Swapping side chains on a minibinder for a siderophore-interacting protein

The target was a siderophore-interacting protein from Myroides, or possibly one domain of it.

Target sequence: MISTLPKWVSSLFGNALRPNMKIVEIIYLSTAIKQIRFKGDISKWNFQAGYANVIRINDTDFRNYSVAAYNLEESTFDMIFTLHGNGVGSDLIASLQVGDELFISLPRGKKLYESFVEQQLFFGDETSLGLACFLLPLFKENKQRFHFYFELNASNEEVPQRLGLENFTIVPKNNAYKEPTWMVNLSLFEDPNWVNANFILTGNVNSVQQIRKTLKAKKGGKICFQGYWLEGKKGL

The 79-residue starting binder: SKFADVRRLAEEEALTKEELSAEVNALYRLAILGGEEEERQTVAIPKIVIAKGQMSEAELLQNYFDVIYEMNAEEGVVQ

Here is the predicted structure of the unmutated complex.
């Protein structure tokens, strides 16, 4: 995985890489979950569920992060960060204070939403909390039925409630998706209409792949997916 | 496989913005991946510099980020 700015890129585009966003609010939802509100010119940005923005971490590094919410009238957008303590991205985010400025690119990427499907089922972890927040108002506006499944560390189990998320189940990390039968026995499969549901799968690459395998074996569901991180890969 | 001078093509062929952007993306992939890597990077990078006459720095930078994102998504990890 590539997450660096070569010197020739930073030299060519120095003006375009200068800070463009200011931090106006910071909220800790747990010791490891930091919500930041950024302010700057987003008037031409096209926010879509699943899109990500580049944040410049330092002279040589950048990382991609998901948007949790935006407000065009206030010229603000929010991101939710996991502080795992392992890397330059986590270190930078941990150090940020209100009034700090940084470079954030426009959002782009893979759209992770099927607006015409009645039932929406979401699977993710801490890195998926932003996307879940982005999706919630869309699900409500479109009168869709939805449920979120979050693989969270115990210290973060209250974070979804604090974010105002609804209709969610906390799944313990490593035990739940390492047991082949946990997905098979989920109550969501008791409703035969689940075969027409849209499944949104994000977070750990291994978790995404295991869930896709289960859904293929059960021969149902539409799938939107994107791995966010994998142990041992940079950019976390 | 055959990369023309992006500036010359834009001036002679009246490339659309989409076509010019696609050529720039191909040059970024060459500069990043490179078979005889150092040699290709020294060729591809100068052609990207010439493209600054036809695309803004912000547009070219965004193309760079988009190419990297696409390459990482092919490996299944983007954050």
């Amino acid at each position: 995985m590539i997450s660096t700015l070569p010197k020739w890129v930073s030299s060519l585009f120095g003006n375009a890489l200068r800070p463009n966003m200011k931090i106006v609010e910071i909220i800790y939802l747990s010791t490891a979950i930091k919500q930041i509100r950024f302010k700057g010119d987003i008037s031409k940005w096209n926010f879509q569920a699943g899109y990500a923005n580049v944040i410049r971490i330092n002279d040589t590094d950048f990382r991609n992060y998901s948007v949790a919410a935006y407000n065009l009238e206030e010229s603000t957008f929010d991101m939710i960060f996991t502080l795992h303590g392992n890397g330059v991205g986590s270190d930078l985010i941990a150090s940020l204070q209100v009034g700090d400025e940084l470079f954030i690119s426009l959002p782009r990427g893979k759209k992770l939403y099927e607006s015409f499907v009645e039932q929406q089922l979401f699977f993710g972890d801490e890195t998926s909390l932003g996307l879940a927040c982005f999706l919630l108002p869309l699900f409500k506006e479109n009168k869709q039925r939805f449920h979120f499944y979050f693989e969270l560390n115990a210290s973060n189990e209250e974070v979804p409630q604090r974010l105002g998320l609804e209709n969610f189940t906390i799944v313990p990390k490593n035990n739940a998706y390492k047991e082949p039968t946990w997905m098979v026995n989920l109550s969501l499969f008791e409703d035969p209409n689940w075969v027409n549901a849209n499944f949104i799968l994000t977070g750990n690459v291994n978790s995404v792949q295991q869930i896709r395998k289960t859904l293929k074996a059960k021969k149902g569901g539409k799938i939107c997916f994107q791995g966010y991180w994998l142990e041992g890969k940079k950019g976390l | 496989s055959k990369f023309a001078d992006v500036r010359r093509l834009a001036e002679e062929e009246a490339l659309t913005k989409e076509e010019l952007s696609a050529e720039v993306n191909a040059l970024y992939r060459l500069a990043i991946l490179g078979g005889e890597e150092e040699e290709r990077q020294t060729v591809a990078i100068p052609k990207i510099v010439i493209a600054k006459g036809q695309m803004s720095e912000a547009e070219l930078l965004q193309n760079y980020f988009d190419v990297i994102y696409e390459m990482n998504a092919e490996e299944g990890v983007v954050q």

The site combined the target's helical residues Trp8, Leu12, Phe13 and Leu17 with a hydrophobic patch around Val54, Phe62 and Phe103, the N-terminus, and the loop bearing Arg108. The binder's fourth helix covered most of it. Every structure and every effect on binding here was computed, not measured.

Each trial altered the parent, the best design up to that point. Swapped residues belong to the binder, and the residues they touch belong to the target.

Trial 1. D66N/G76D changed the fourth helix, where Asp66 formed a salt bridge with Arg108 and Gly76 grazed Val205, Gln226 and Gly227. With these swaps, predicted association improved, and the variant became the parent. Asn66 still lay against Arg108, while Asp76 only brushed Val205 and Gln209. The salt bridge was apparently dispensable. Replacing a flexible glycine may have steadied the helix, but neither swap was tested alone.

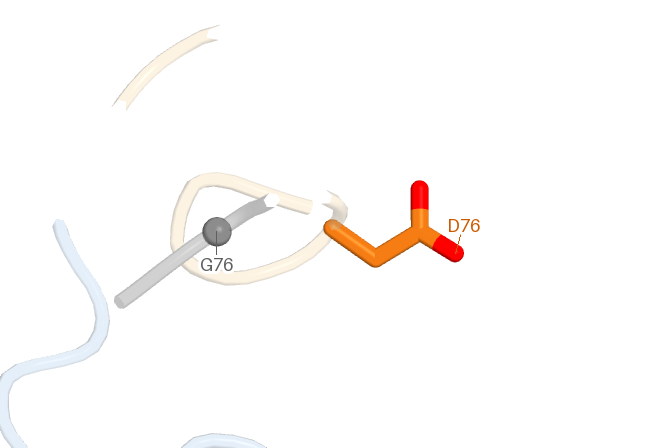
G76D, with the old side chain gray and the new one orange; target residues, blue in the close-ups, are too distant to be drawn here. These views use one predicted model apiece and draw its polar contacts as dashes; the text follows the consensus of the predictions, so the two can differ.

Trial 2. Y28F/F65I altered two aromatics. Tyr28 rested on Trp8, while Phe65 contacted Leu5, Leu17, Val54, Phe103 and Ser105 and hydrogen-bonded through its backbone to Arg108. In the calculation, the pair appeared to compromise binding severely. Phe28 still met Trp8, but Ile65 kept only Val54 and Phe103. A short, beta-branched side chain may fit this pocket poorly, though losing the Tyr28 hydroxyl could also have mattered.

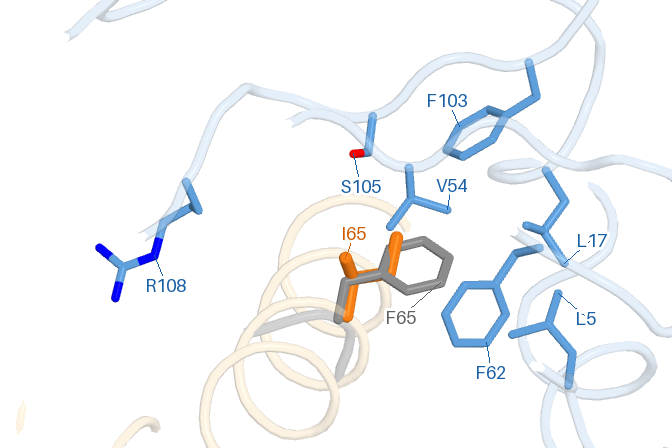
F65I among target Leu5, Leu17, Val54, Phe62, Phe103, Ser105 and Arg108.

Trial 3. L60Y/Y69W enlarged Leu60, which touched Phe13, and Tyr69, which lay on Arg108 and Gly109 and hydrogen-bonded to Gln226. The variant was predicted to be a far worse binder than the parent. The model could not place it reliably, so crowding by either larger ring was only a guess.

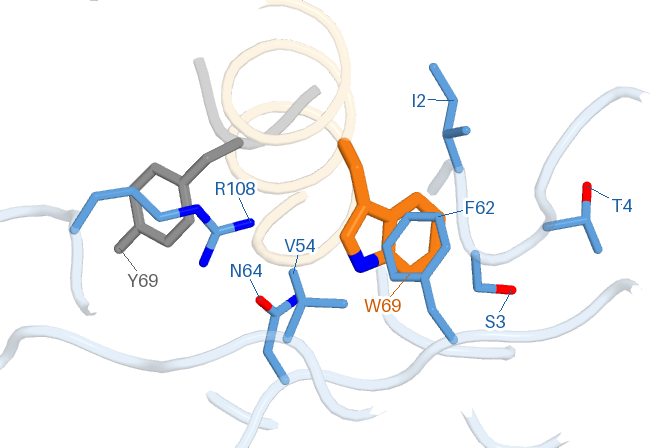
Y69W, laid onto the parent's pose, near target Ile2, Val54, Phe62, Asn64 and Arg108.

Trial 4. K47Y/F65L replaced Lys47, which leaned on Leu12, and Phe65 in its hydrophobic pocket. Benchmarked against the parent, the variant ranked about equally for predicted binding and was not kept. Tyr47 still touched Leu12. Leu65 held Val54, Phe103 and the backbone bond to Arg108, and the binder's Tyr64 and Met71 picked up Leu5 and Ile2. Leucine may suit the pocket and helix better than isoleucine, although the accompanying swaps differed.

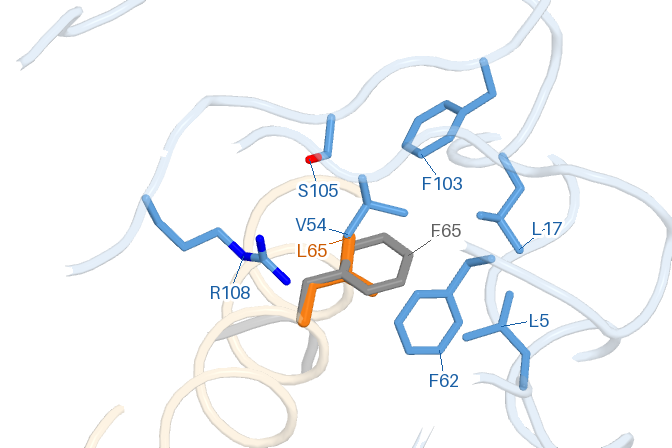
F65L with target Leu5, Leu17, Val54, Phe62, Phe103, Ser105 and Arg108.

Trial 5. Y28A/D76S shortened Tyr28, on Trp8, and Asp76, at the fringe near Val205 and Gln209. Predicted binding afterward was sharply reduced. Ala28 had no lasting contact, while Ser76 made a backbone hydrogen bond to Gln209. Removing a ring from against the tryptophan seemed the likelier cause.

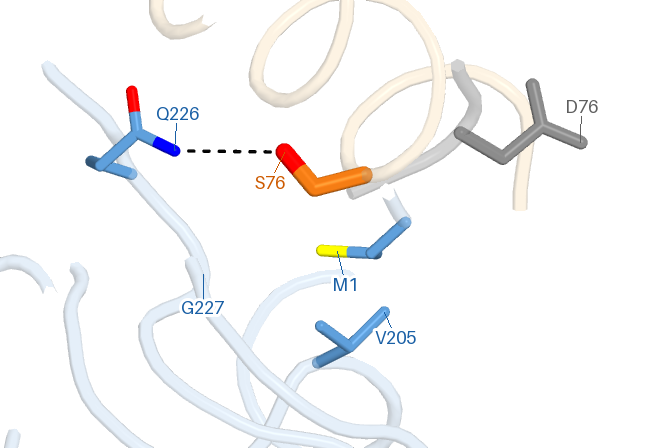
D76S near target Met1, Val205, Gln226 and Gly227.

Trial 6. L61K/N72R introduced positive charges. Leu61 sat among Phe13, Ala16, Leu17 and Phe103, and Asn72 touched Met1 and Ile2, hydrogen-bonding to the latter's backbone. With these swaps, modelled association deteriorated greatly. No dependable pose emerged. Burying lysine among nonpolar residues was probably costly, and arginine may have been too long for its site.

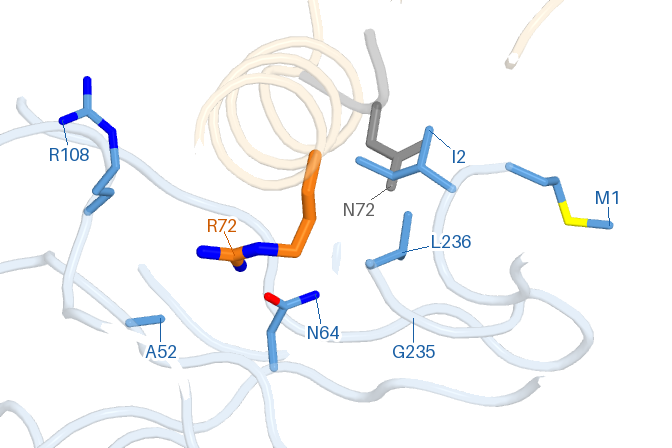
N72R with target Met1, Ile2, Ala52, Asn64, Arg108 and Leu236.

Trial 7. F65Y/V77N added a hydroxyl to the pocket-filling Phe65 and replaced Val77, which had no stable partner. By the calculation, the pair appeared to weaken binding drastically. The binder's placement became uncertain. The largely nonpolar pocket may have offered the hydroxyl neither room nor a partner, though Asn77 could have contributed.

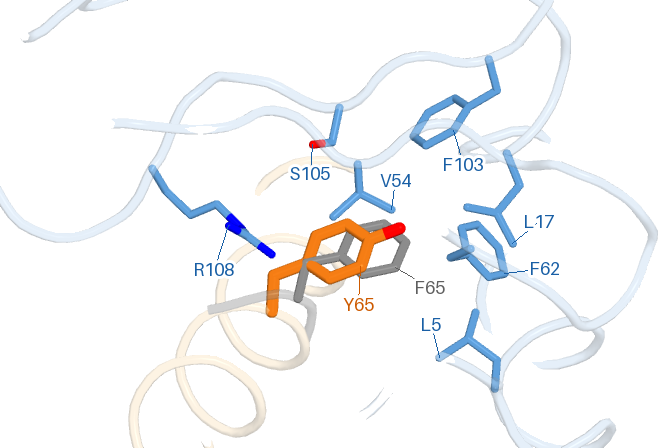
F65Y amid target Leu5, Leu17, Val54, Phe62, Phe103, Ser105 and Arg108.

Trial 8. P46L/I68V changed Pro46, against Leu12 in the binder's third helix, and Ile68, against Ile2 and Phe62. The variant was predicted to be a better binder and became the parent. Both new residues kept the same partners, while the binder's Glu57 lost its hold on Asn15 and Ala16, so contacts did not explain the gain. Proline disrupts helical hydrogen bonding, and its removal may have helped.

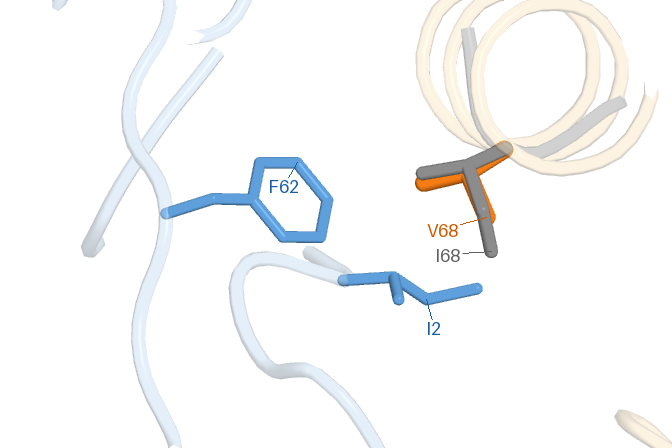
I68V beside target Ile2 and Phe62.

Trial 9. K47Y/E57Q removed charges from Lys47, on Leu12, and Glu57, on Phe13. Against the parent, the variant ranked far lower for predicted binding. Gln57 stayed on Phe13, but the binder shifted: Tyr47 found no settled contact, and binder residues Tyr28, Ala31 and Glu39 left Trp8 as others moved in. That rearrangement may have been the cost, though why these swaps provoked it was unclear.

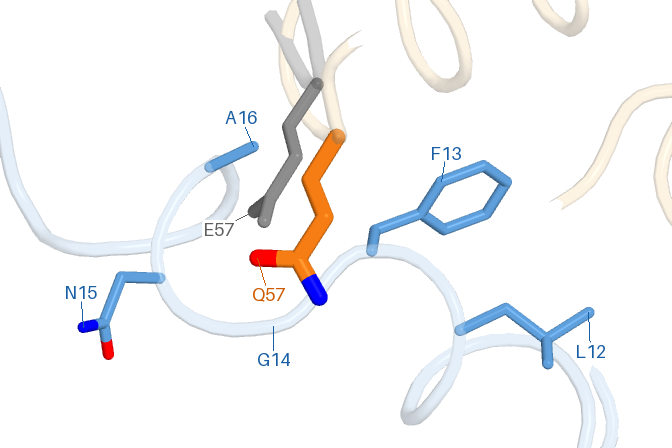
E57Q near target Leu12, Phe13, Gly14, Asn15 and Ala16.

Trial 10. N72S/V77I shortened Asn72, which touched Met1, Ile2 and Leu236, and enlarged the unengaged Val77. Predicted binding afterward was essentially unchanged, and the parent stayed. Ser72 kept Met1 and the hydrogen bond to Ile2's backbone, while Ile77 reached Phe225. A smaller polar residue could apparently supply the same bond.

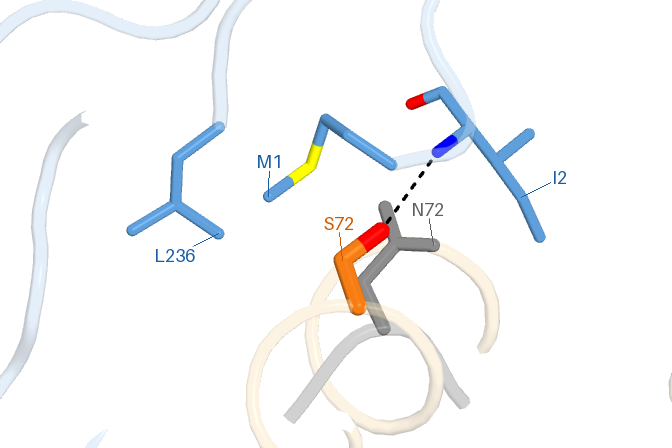
N72S with target Met1, Ile2 and Leu236.

Trial 11. Y69M/N72S paired the same replacement of Asn72 with one of Tyr69, which contacted Arg108, Gly109 and Leu236 and hydrogen-bonded to Gln226. With these swaps, modelled association seemed to hold, and the parent remained. Ser72 behaved as before. Met69 covered Arg108 and Gly109 without the Gln226 bond, suggesting that lying along this loop was enough.

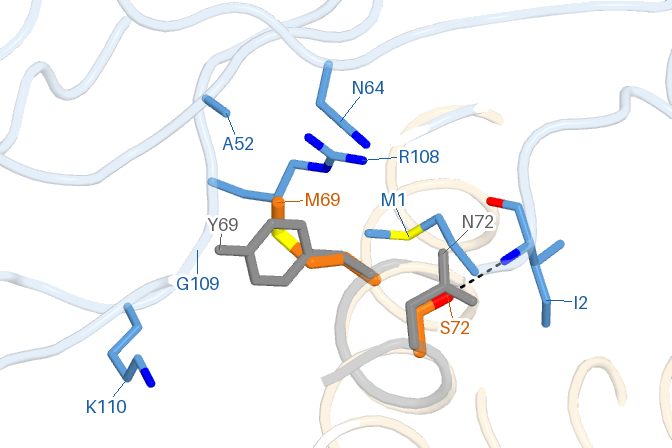
Y69M/N72S with target Met1, Ile2, Asn64, Arg108, Gly109 and Lys110.

Trial 12. A31V/A58E enlarged Ala31, on Trp8, and Ala58, which only skimmed Ala16. In the calculation, the pair appeared to boost binding, giving a new parent. Val31 stayed on Trp8 and Glu58 settled against Ala16, while the binder's Leu46 gained Trp8 and Phe65 gained Leu17. Fuller nonpolar packing around the tryptophan was a plausible reason.

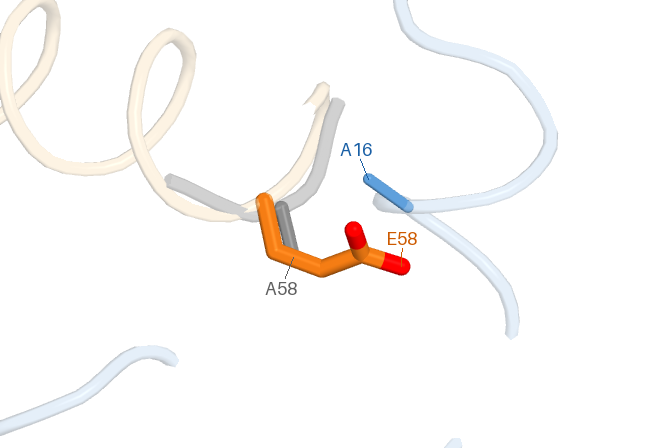
A58E beside target Ala16.

Trial 13. F65Q/V68F changed Phe65 in its pocket and Val68, against Ile2 and Phe62. The variant was predicted to bind far worse than the parent. Both new residues touched only Ile2, and the binder's Leu61 lost Ala16 and Phe103. A polar amide in the pocket, a bulky ring beside it, or both may have unseated this part of the helix.

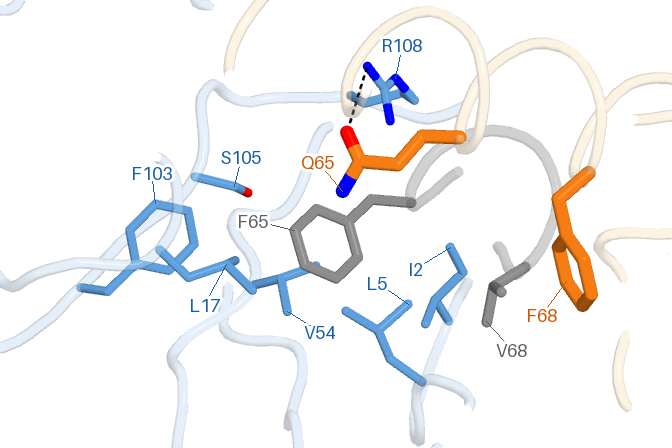
F65Q/V68F with target Ile2, Leu5, Leu17, Val54, Phe103, Ser105 and Arg108.

Trial 14. E57A/E58A trimmed Glu57, on Phe13, and Glu58, on Ala16. The variant ranked level with the parent for predicted binding and was not adopted. Ala57 still touched Phe13, while Ala58 hardly reached Ala16. Neither carboxylate seemed essential, which hinted, without proving, that Val31 drove the gain in trial 12.

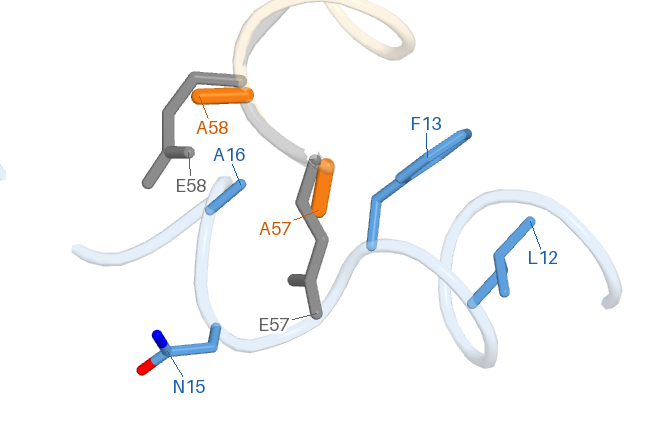
E57A/E58A near target Leu12, Phe13, Asn15 and Ala16.

Trial 15. F65H/N72Q replaced Phe65 in the pocket and Asn72 at Met1 and Ile2. Predicted binding afterward was reduced. His65 retained only Val54 and the backbone bond to Arg108. Gln72 touched Ile2 and Leu236 but traded the hydrogen bond to Ile2 for one to Asn64. The smaller, more polar ring probably filled the pocket less well, and the traded bond may also have counted.

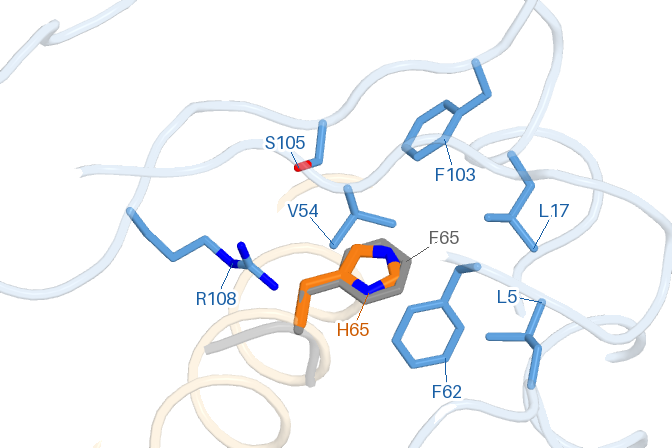
F65H among target Leu5, Leu17, Val54, Phe62, Phe103, Ser105 and Arg108.

Trial 16. L46I/F65K changed Leu46, on Trp8 and Leu12, and the buried Phe65. With these swaps, modelled association fell steeply. The binder moved, Ile46 exchanged Trp8 for Phe13, and Lys65 touched only Ile2. The hydrophobic pocket probably could not accommodate a charge.

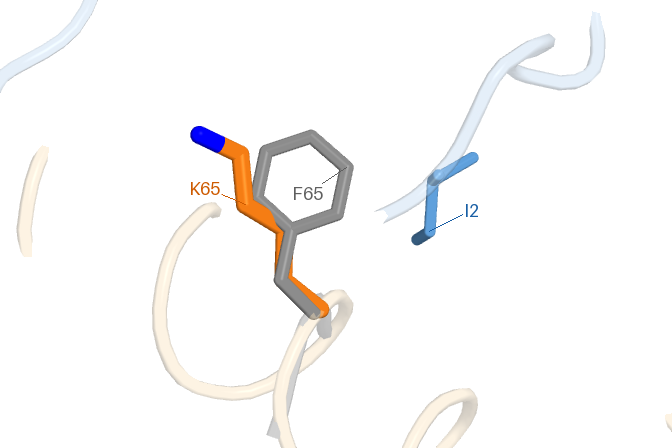
F65K near target Ile2, with the old binder laid onto the new pose.

Trial 17. Y69F/D76Y altered Tyr69, on Arg108 and Gly109 and bonded to Gln226, and the loosely engaged Asp76. By the calculation, the pair appeared neutral for binding and was not kept. Phe69 stayed on the loop without the hydrogen bond, and Tyr76 reached Met1, Val205 and Leu236. Either these changes offset each other or both mattered little.

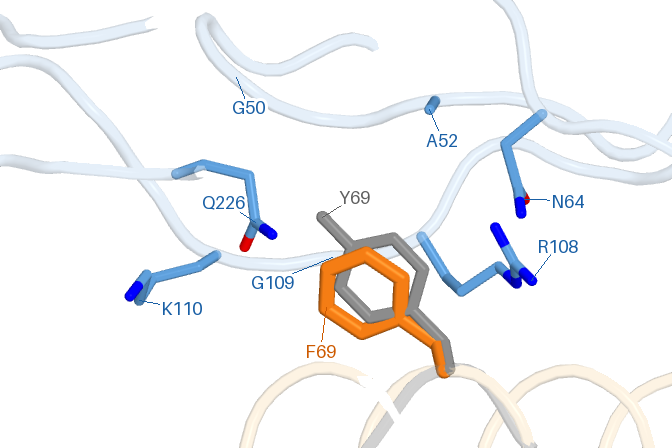
Y69F with target Gly50, Ala52, Asn64, Arg108, Gly109, Lys110 and Gln226.

The best design came from trial 12 and carried A31V/P46L/A58E/D66N/I68V/G76D. It was predicted to bind far better than the start, with a confidently modelled interface.

Final sequence: SKFADVRRLAEEEALTKEELSAEVNALYRLVILGGEEEERQTVAILKIVIAKGQMSEEELLQNYFNVVYEMNAEEDVVQ

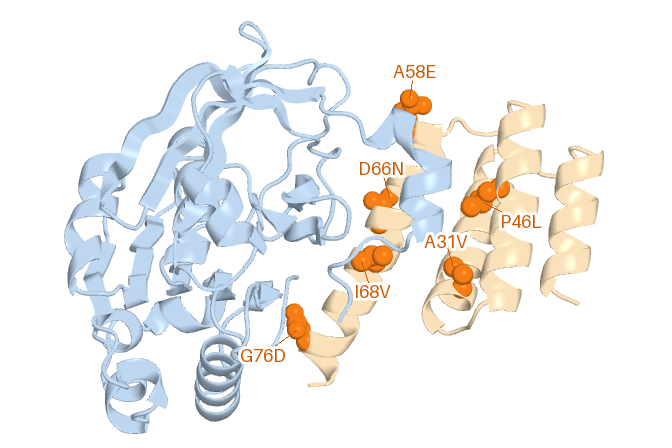
The final complex, with the target pale blue, the binder pale orange and the side chains that differ from the start as orange spheres.

Because swaps came in pairs, lessons about single positions remained inferences. The predictions favored a hydrophobic core on the binder's fourth helix: phenylalanine at 65, or perhaps leucine, in the target's Val54/Phe103 pocket, leucine at 61 against Phe13 and Leu17, and a compact aliphatic residue at 68 against Ile2 and Phe62. They also favored surrounding the target's Trp8 with binder Tyr28, Val31 and Leu46.

At the edges, the models accepted asparagine or serine at binder position 72, bonded to the target's Ile2 backbone, and tyrosine, phenylalanine or methionine at 69, along the Arg108 loop. They did not seem to need acidic residues at 57, 58 or 66. They disfavored designs with charge at 61, with polar, charged or beta-branched residues at 65, without the tyrosine at 28, or with larger rings at 60, 68 or 69.